# Fitting a helix to the acidic flank of an OB-fold

A surface that mixes exposed hydrocarbon with carboxylates asks two things of a binder: it must shield the greasy side chains from water while leaving the charged ones either solvated or paired. That is the problem posed by this site on a tRNA/helicase-type nucleic acid binding OB-fold protein from Methanobacterium, here approached with an 83-residue minibinder. Every structure and binding outcome below is computed, and none rests on a measurement.

Target sequence: MVRRIQNNKNQGWEEVKDPEDSIWRPEAIGDEISGIYLCKETDVGIYHSNKYTLETDNGEVDVFGSAVLDKKFDDIPIGYEVKIIYQGEKPSKPPKKPFKLFQVFKRSVNPD

Starting binder sequence: QQAQRRRRLRRRRRRRRRRILRRIIRANVRNLRRRILRRAGRSGESAAAAAALIAMLEQAKQGFFGLLDRMDREDEEEEEAAQ

The binder starts with its arginine-rich first helix lying across the site. Its Ile20, Ile24 and Ala27 cover the target's Val109, Ile78 and Leu38, and its Asn28 hydrogen-bonds to the backbone of that leucine. Binder Arg13, Arg30 and Arg34 pair with target Asp112, Glu60 and Glu41, respectively. Each design mutates the running best, and positions lie in the binder's first helix unless noted.

## Design 1: N31V

Predicted affinity following N31V turns out much higher. The binder's Asn31 only grazes the target's Cys39 and Glu41, whereas valine settles against Glu41. A compact nonpolar group probably suits the glutamate's aliphatic stem better than an amide that must shed water. Farther along, binder Arg13 gains contact with target Pro111, while Arg16 loses its hydrogen bond to the target's Val109 backbone and Arg17 slips off target Asn110. This becomes the running best.

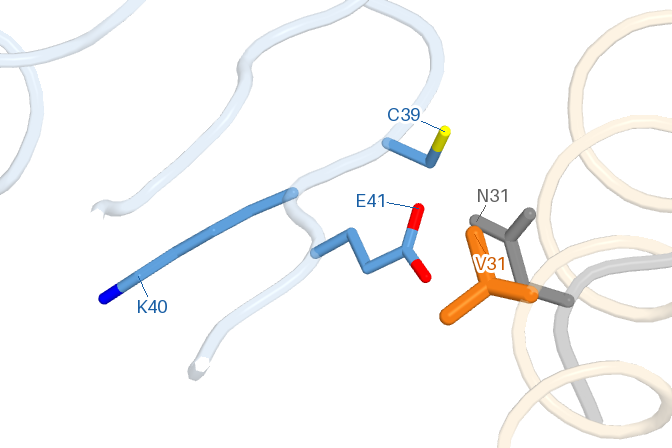
N31V beside target Cys39, Lys40 and Glu41, with the old side chain gray, the new one orange and target residues blue. In every panel, a dashed line is a polar contact in that particular model; the text counts only contacts that most of the models share.

## Design 2: I24M, A27D and R35M

Benchmarked against the running best, the I24M, A27D, R35M variant ranks far lower for predicted binding, and no reliable complex emerges. In the parent, Ile24 lies against target Leu38 and Ile78, Ala27 against Leu38 and Cys39, and Arg35 hydrogen-bonds to target Thr42. Placing aspartate on a nonpolar patch near the target's Glu60 looks costly, but the three mutations cannot be separated. None is kept.

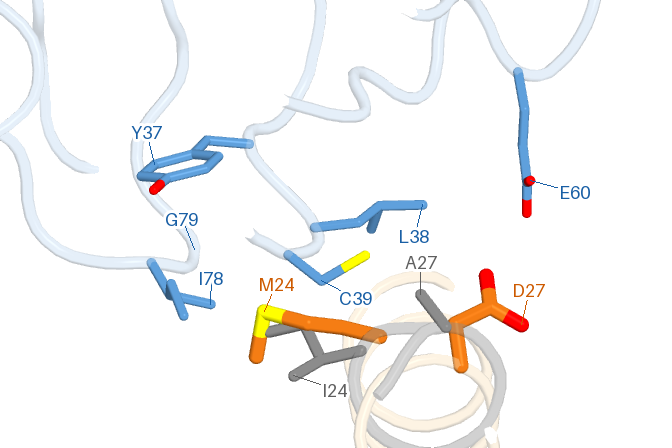
I24M and A27D near target Leu38, Cys39, Glu60 and Ile78.

## Design 3: R16N and I20L

The combined R16N and I20L change is predicted to hurt binding. Arg16, which in the running best hydrogen-bonds to the backbone of target Asn110, becomes a shorter asparagine with no lasting partner. Leu20 still meets target Ile36 but lacks the isoleucine's contact with Val109. Either loss could loosen the hold on the target's C-terminal loop, and both mutations are dropped.

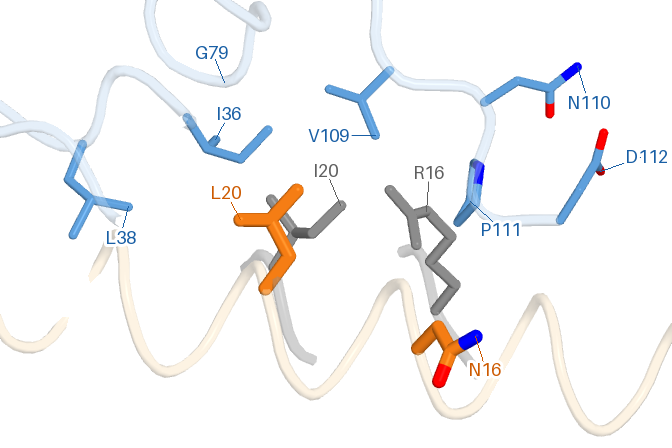
R16N and I20L with target Ile36, Val109 and Asn110.

## Design 4: R13A, R38K and E80R

The R13A, R38K, E80R variant is expected to leave the binder about as able to bind as before. Ala13 gives up the arginine's contact with target Pro111. Binder Lys38, replacing an arginine that merely skims the target's Glu41, Thr42 and Asp43, forms a salt bridge and a backbone hydrogen bond with Asp43. Position 80, in the second helix, stays clear of the target. Gain and loss may cancel, or both may be small. The running best stands.

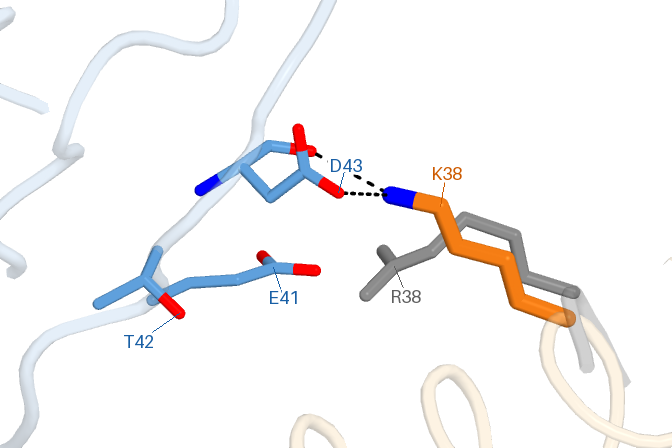
R38K beside target Glu41, Thr42 and Asp43.

## Design 5: R23N, I24V and N28L

Modelled with the target, the R23N, I24V, N28L variant appears a much weaker binder, without a trustworthy docked position. Asparagine cannot reproduce Arg23's salt bridge to target Glu55 and has less length to lay over Leu38. Valine trims the side chain facing target Leu38 and Ile78, and leucine lacks the amide that Asn28 offers the Leu38 backbone. Any of these might contribute, and the set is discarded.

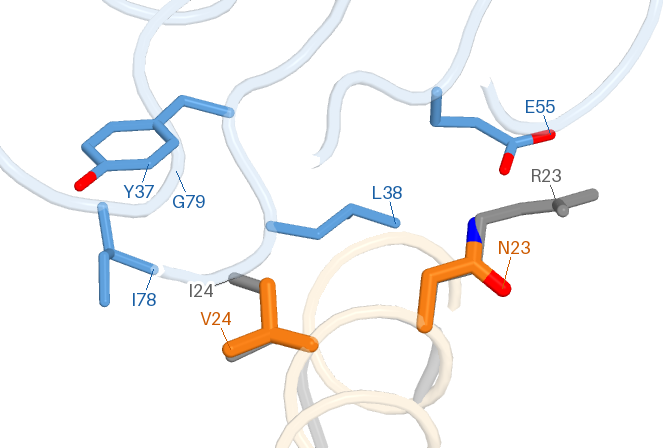
R23N and I24V, superimposed on the earlier design's pose, near target Leu38, Glu55 and Ile78.

## Design 6: R13A and R23K

R13A and R23K, when placed in the running best, shift predicted binding favorably. Ala13 again loses touch with target Pro111, while Lys23 does what arginine did, lying along target Leu38 and Glu55 and pairing with the carboxylate. The contacts therefore do not explain the gain. R13A's presence in the neutral design 4 hints at lysine as the source, though other mutations accompanied it there. Both are carried forward.

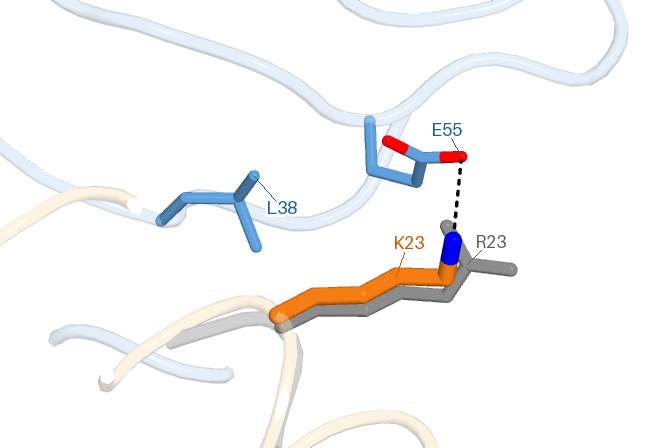
R23K with target Leu38 and Glu55.

## Design 7: R34Y

Computed affinity following R34Y turns out far lower, with no dependable binding geometry. Arg34 forms a salt bridge with target Glu41, although it also sits near the like charge of target Lys51. Tyrosine would relieve that repulsion but forfeit the ion pair and introduce a rigid ring. The salt bridge seems well worth its awkward neighbor, and arginine stays.

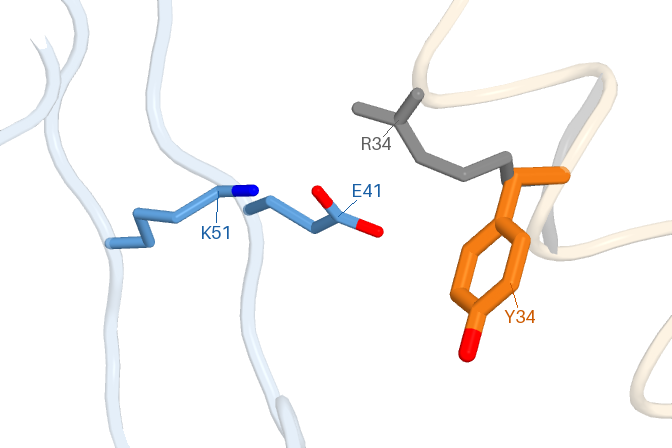
R34Y, superimposed on the earlier design's pose, beside target Glu41 and Lys51.

## Design 8: I24T

Against the running best, I24T ranks far lower for predicted binding, and the binder finds no convincing placement. Threonine keeps isoleucine's β-branching but is smaller and would bring a hydroxyl up against the target's Leu38 and Ile78. Burying that polar group without a partner is the likely penalty. The mutation is not retained.

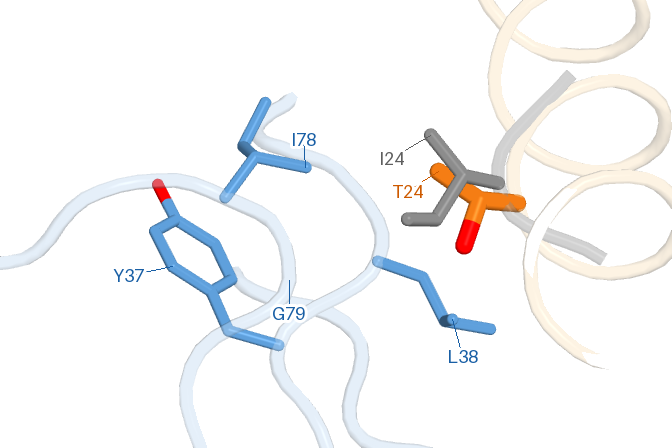
I24T, superimposed on the earlier design's pose, facing target Leu38 and Ile78.

## Design 9: I20W and I24V

The I20W and I24V change is predicted to hurt binding badly. Trp20 rests on target Ile36 and Val109, which Ile20 only brushes in the running best, and Val24 maintains contact with target Leu38 and Ile78. Nothing in these contacts accounts for the drop. The indole may be too bulky for the helix to seat well, but it is not tested alone. Neither mutation is kept.

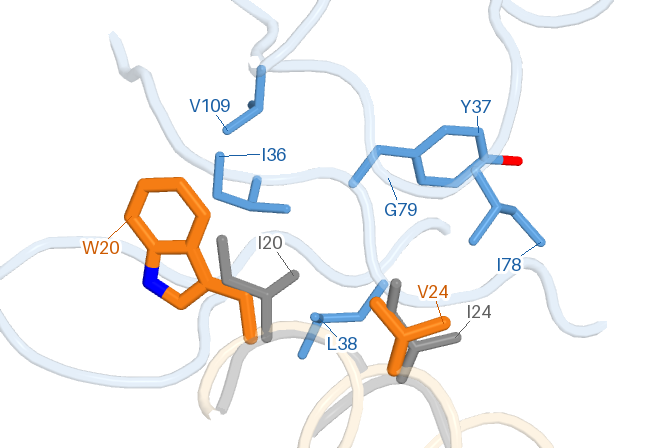
I20W and I24V among target Ile36, Leu38, Ile78 and Val109.

## Design 10: R17Y, I24V and L37E

The R17Y, I24V, L37E variant is expected to leave the binder less able to bind. Where Arg17 scarcely reaches target Asn110, tyrosine spreads over Val109, Asn110 and Pro111, and binder Ile20 also closes on Val109. Val24 still meets target Leu38 and Ile78. Binder position 37 has no persistent target contact as leucine or glutamate, so the interface offers no clear explanation. The running best is unchanged.

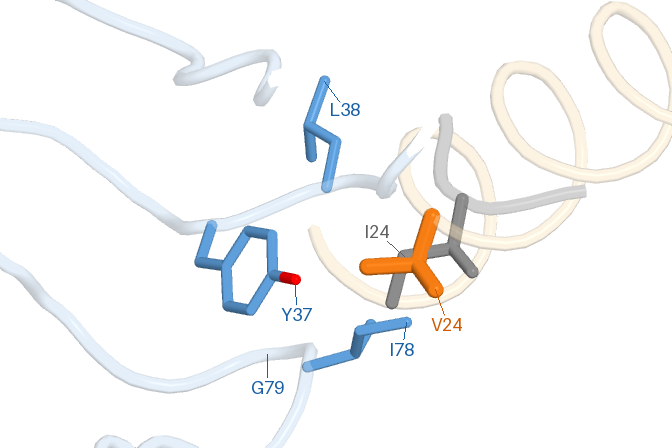
I24V with target Tyr37, Leu38, Ile78 and Gly79.

## Design 11: R17Y, I24V and D72R

Modelled in the complex, the R17Y, I24V, D72R variant appears a stronger binder. Tyr17 again covers target Val109, Asn110 and Pro111, Ile20 engages Val109, and Val24 holds Leu38 and Ile78. Binder Arg14 additionally pairs with target Asp112. Position 72, in the second helix, makes no sustained contact before or after.

This differs from design 10 only in keeping the binder's Leu37 and exchanging its Asp72 for arginine, so residues outside the interface matter. More positive charge may suit this acidic site, or Leu37 may support the binder's own fold. All three mutations enter the running best.

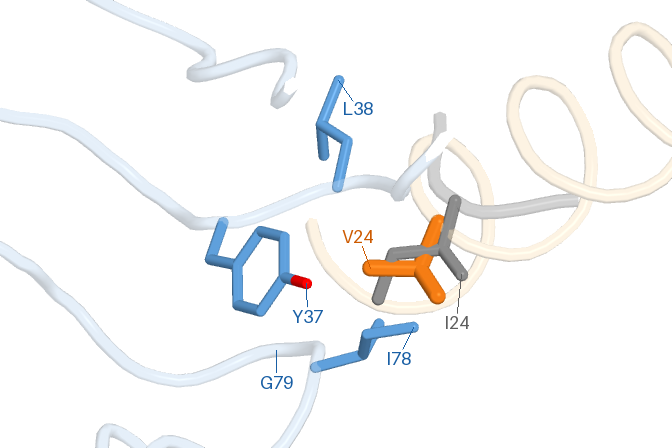
I24V against target Leu38 and Ile78, with Tyr37 and Gly79 nearby.

## Design 12: R10H, A13H and K23Y

R10H, A13H and K23Y, when placed in the running best, shift predicted binding sharply for the worse, leaving the docking unresolved. In the parent, Arg10 pairs with target Asp112, Ala13 now nestles against Pro111, and Lys23 pairs with Glu55. Largely neutral rings would replace those charges and might crowd the proline. The blame cannot be apportioned, and all are dropped.

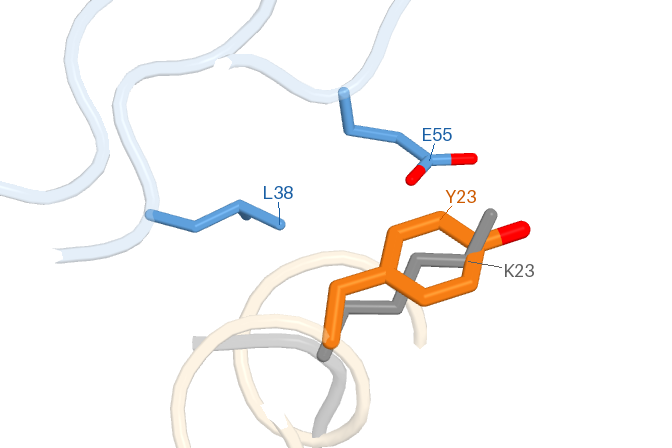
K23Y near target Leu38 and Glu55.

## Design 13: R35K

Predicted affinity following R35K turns out essentially unchanged. Arg35 has no stable partner in the current complex, and lysine picks up a hydrogen bond to target Thr42. An exposed bond like this probably gains little over bonding to water. Arginine remains.

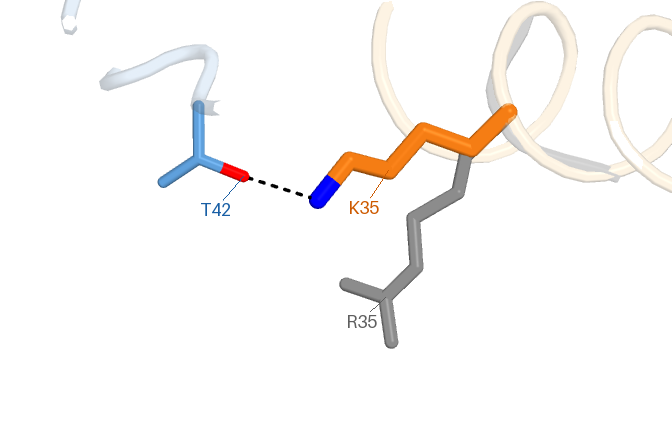
R35K beside target Thr42.

## Design 14: K23L, N28V and V31M

Compared with the running best, the K23L, N28V, V31M variant ranks far lower for predicted binding and yields no credible complex. Leucine removes the charge facing target Glu55. Valine removes the amide of Asn28, which bonds to the target's Leu38 backbone and touches Cys39, while methionine lengthens the side chain against Cys39 and Glu41. As in design 5, positions 23 and 28 change together, so their roles stay entangled. The set is rejected.

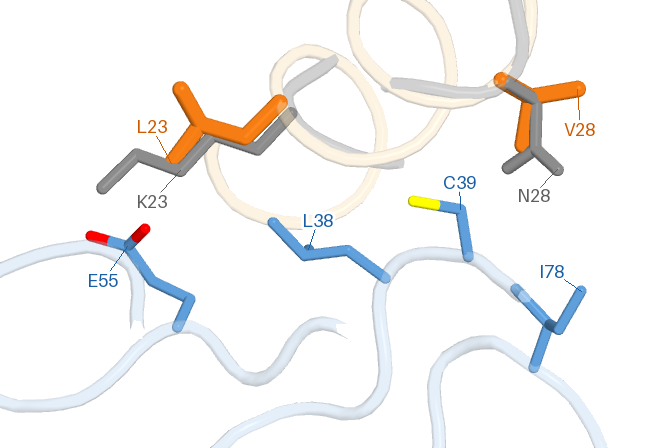
K23L and N28V, superimposed on the earlier design's pose, near target Leu38, Cys39 and Glu55.

## Design 15: A27L

The A27L change is predicted to hurt binding severely. Leucine touches target Leu38 and Cys39 just as alanine does, but distant contacts disappear: binder Ala13 leaves Pro111, Arg14 leaves Asp112, and Ile20 leaves Val109. The larger side chain seems to act as a wedge, levering the helix off the target's C-terminal loop. Alanine is retained.

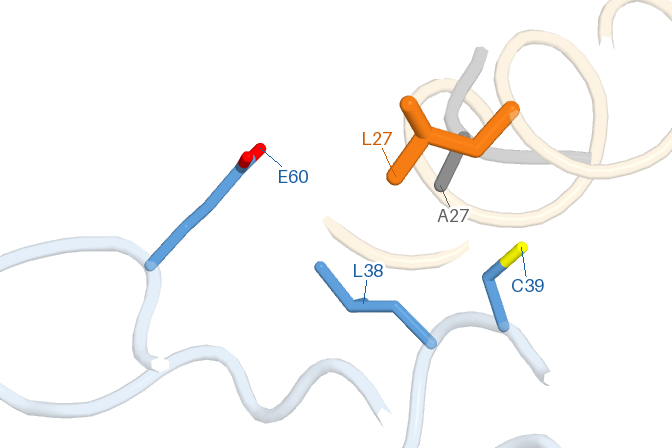
A27L with target Leu38, Cys39 and Glu60.

## Design 16: A27Q

The A27Q variant is expected to leave the binder far less able to bind, and its position on the target is uncertain. Glutamine adds both length and polarity where alanine's methyl meets target Leu38 and Cys39. With leucine also faring poorly, lack of room is the simplest shared explanation. The running best stands.

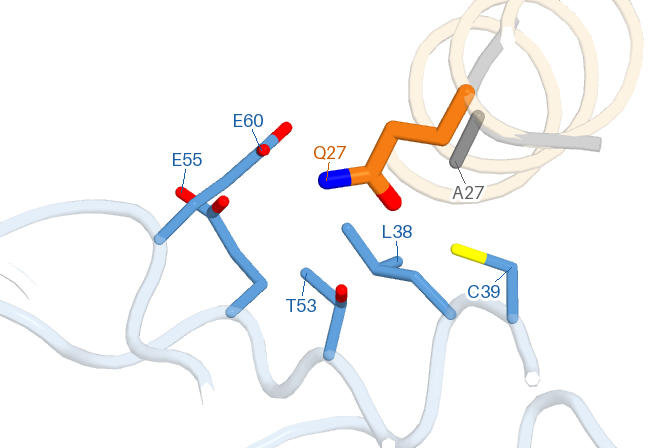
A27Q, superimposed on the earlier design's pose, near target Leu38, Cys39, Glu55 and Glu60.

## Design 17: I20V, V24K and N28F

In modelling, the I20V, V24K, N28F variant appears a much weaker binder, with no well-defined complex. Valine shortens the side chain reaching target Ile36 and Val109, lysine brings charge to the Leu38 and Ile78 patch, and phenylalanine cannot make Asn28's hydrogen bond. The lysine fits the earlier suspicion about polar groups at 24, though it is not isolated. None is adopted.

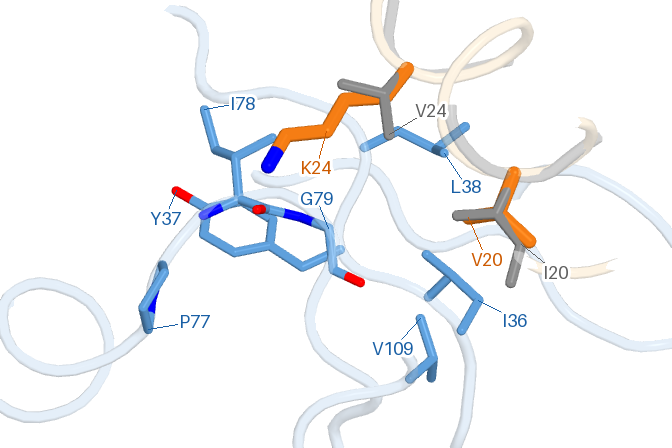
I20V and V24K, superimposed on the earlier design's pose, near target Ile36, Leu38, Ile78 and Val109.

## Design 18: R14S, Y17K and V31F

R14S, Y17K and V31F, when placed in the running best, shift predicted binding strongly downward. Ser14 loses the salt bridge to target Asp112, and Lys17 only grazes Asn110 where tyrosine covered the loop. Phe31 still meets target Cys39 and Glu41, but binder Ala27 parts from Cys39 and binder Arg38 from Glu41. New contacts from binder Arg16 to Val109 and Lys23 to Leu38 suggest a shifted helix and evidently do not compensate. These mutations are dropped too.

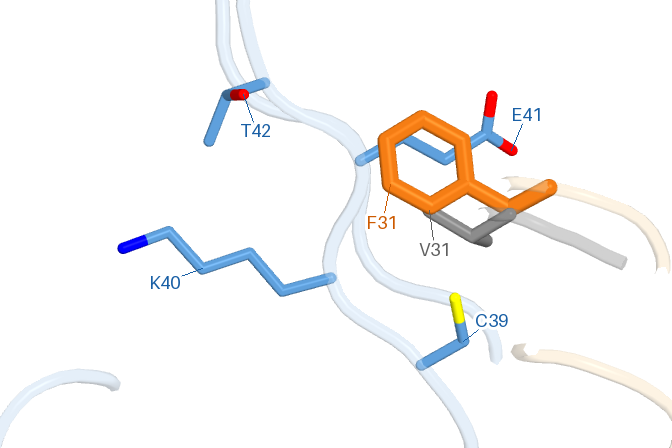
V31F beside target Cys39, Lys40, Glu41 and Thr42.

## The final design and what the target wants

Design 11 is the overall best, carrying R13A, R17Y, R23K, I24V, N31V and D72R. It has a confidently modelled interface and is predicted to bind far better than the start.

Final binder sequence: QQAQRRRRLRRRARRRYRRILRKVIRANVRVLRRRILRRAGRSGESAAAAAALIAMLEQAKQGFFGLLDRMRREDEEEEEAAQ

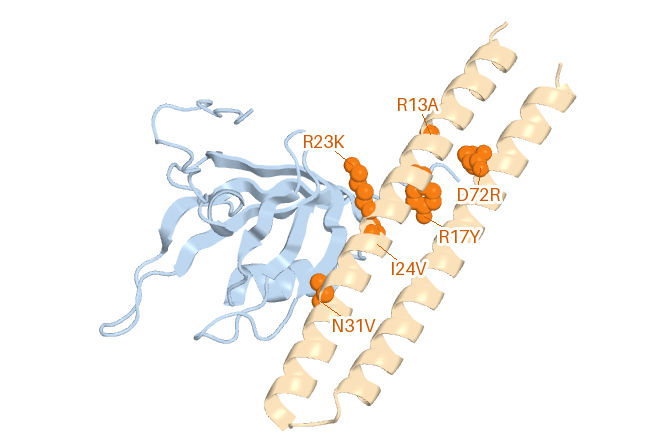
The whole final complex, with the target pale blue, the binder pale orange and side chains that differ from the start as orange spheres.

The predictions favor a helix with a compact, nonpolar center. Binder position 27 suits alanine against target Leu38 and Cys39, position 24 valine or isoleucine against Leu38 and Ile78, and position 31 valine against Cys39 and Glu41, the one gain traced to a single mutation. Isoleucine at 20 covers target Ile36 and Val109, while Tyr17 and Ala13 fit the loop around Pro111. Asn28 supplies a hydrogen bond to the target backbone, and every variant replacing it fares badly, though always alongside other mutations.

Around that center, the predictions favor cations that reach the target's carboxylates: binder Arg10 and Arg14 for Asp112, Lys23 for Glu55, Arg30 for Glu60, and Arg34 and Arg38 for Glu41. Position 35 accepts arginine or lysine. The clearest things to avoid are bulk at 27, a polar group at 24 and trading away Arg34, with weaker evidence against large rings at 20 and 31. Extra contacts alone do not ensure better predicted binding, probably because each side chain must also let the rest of the helix lie flush.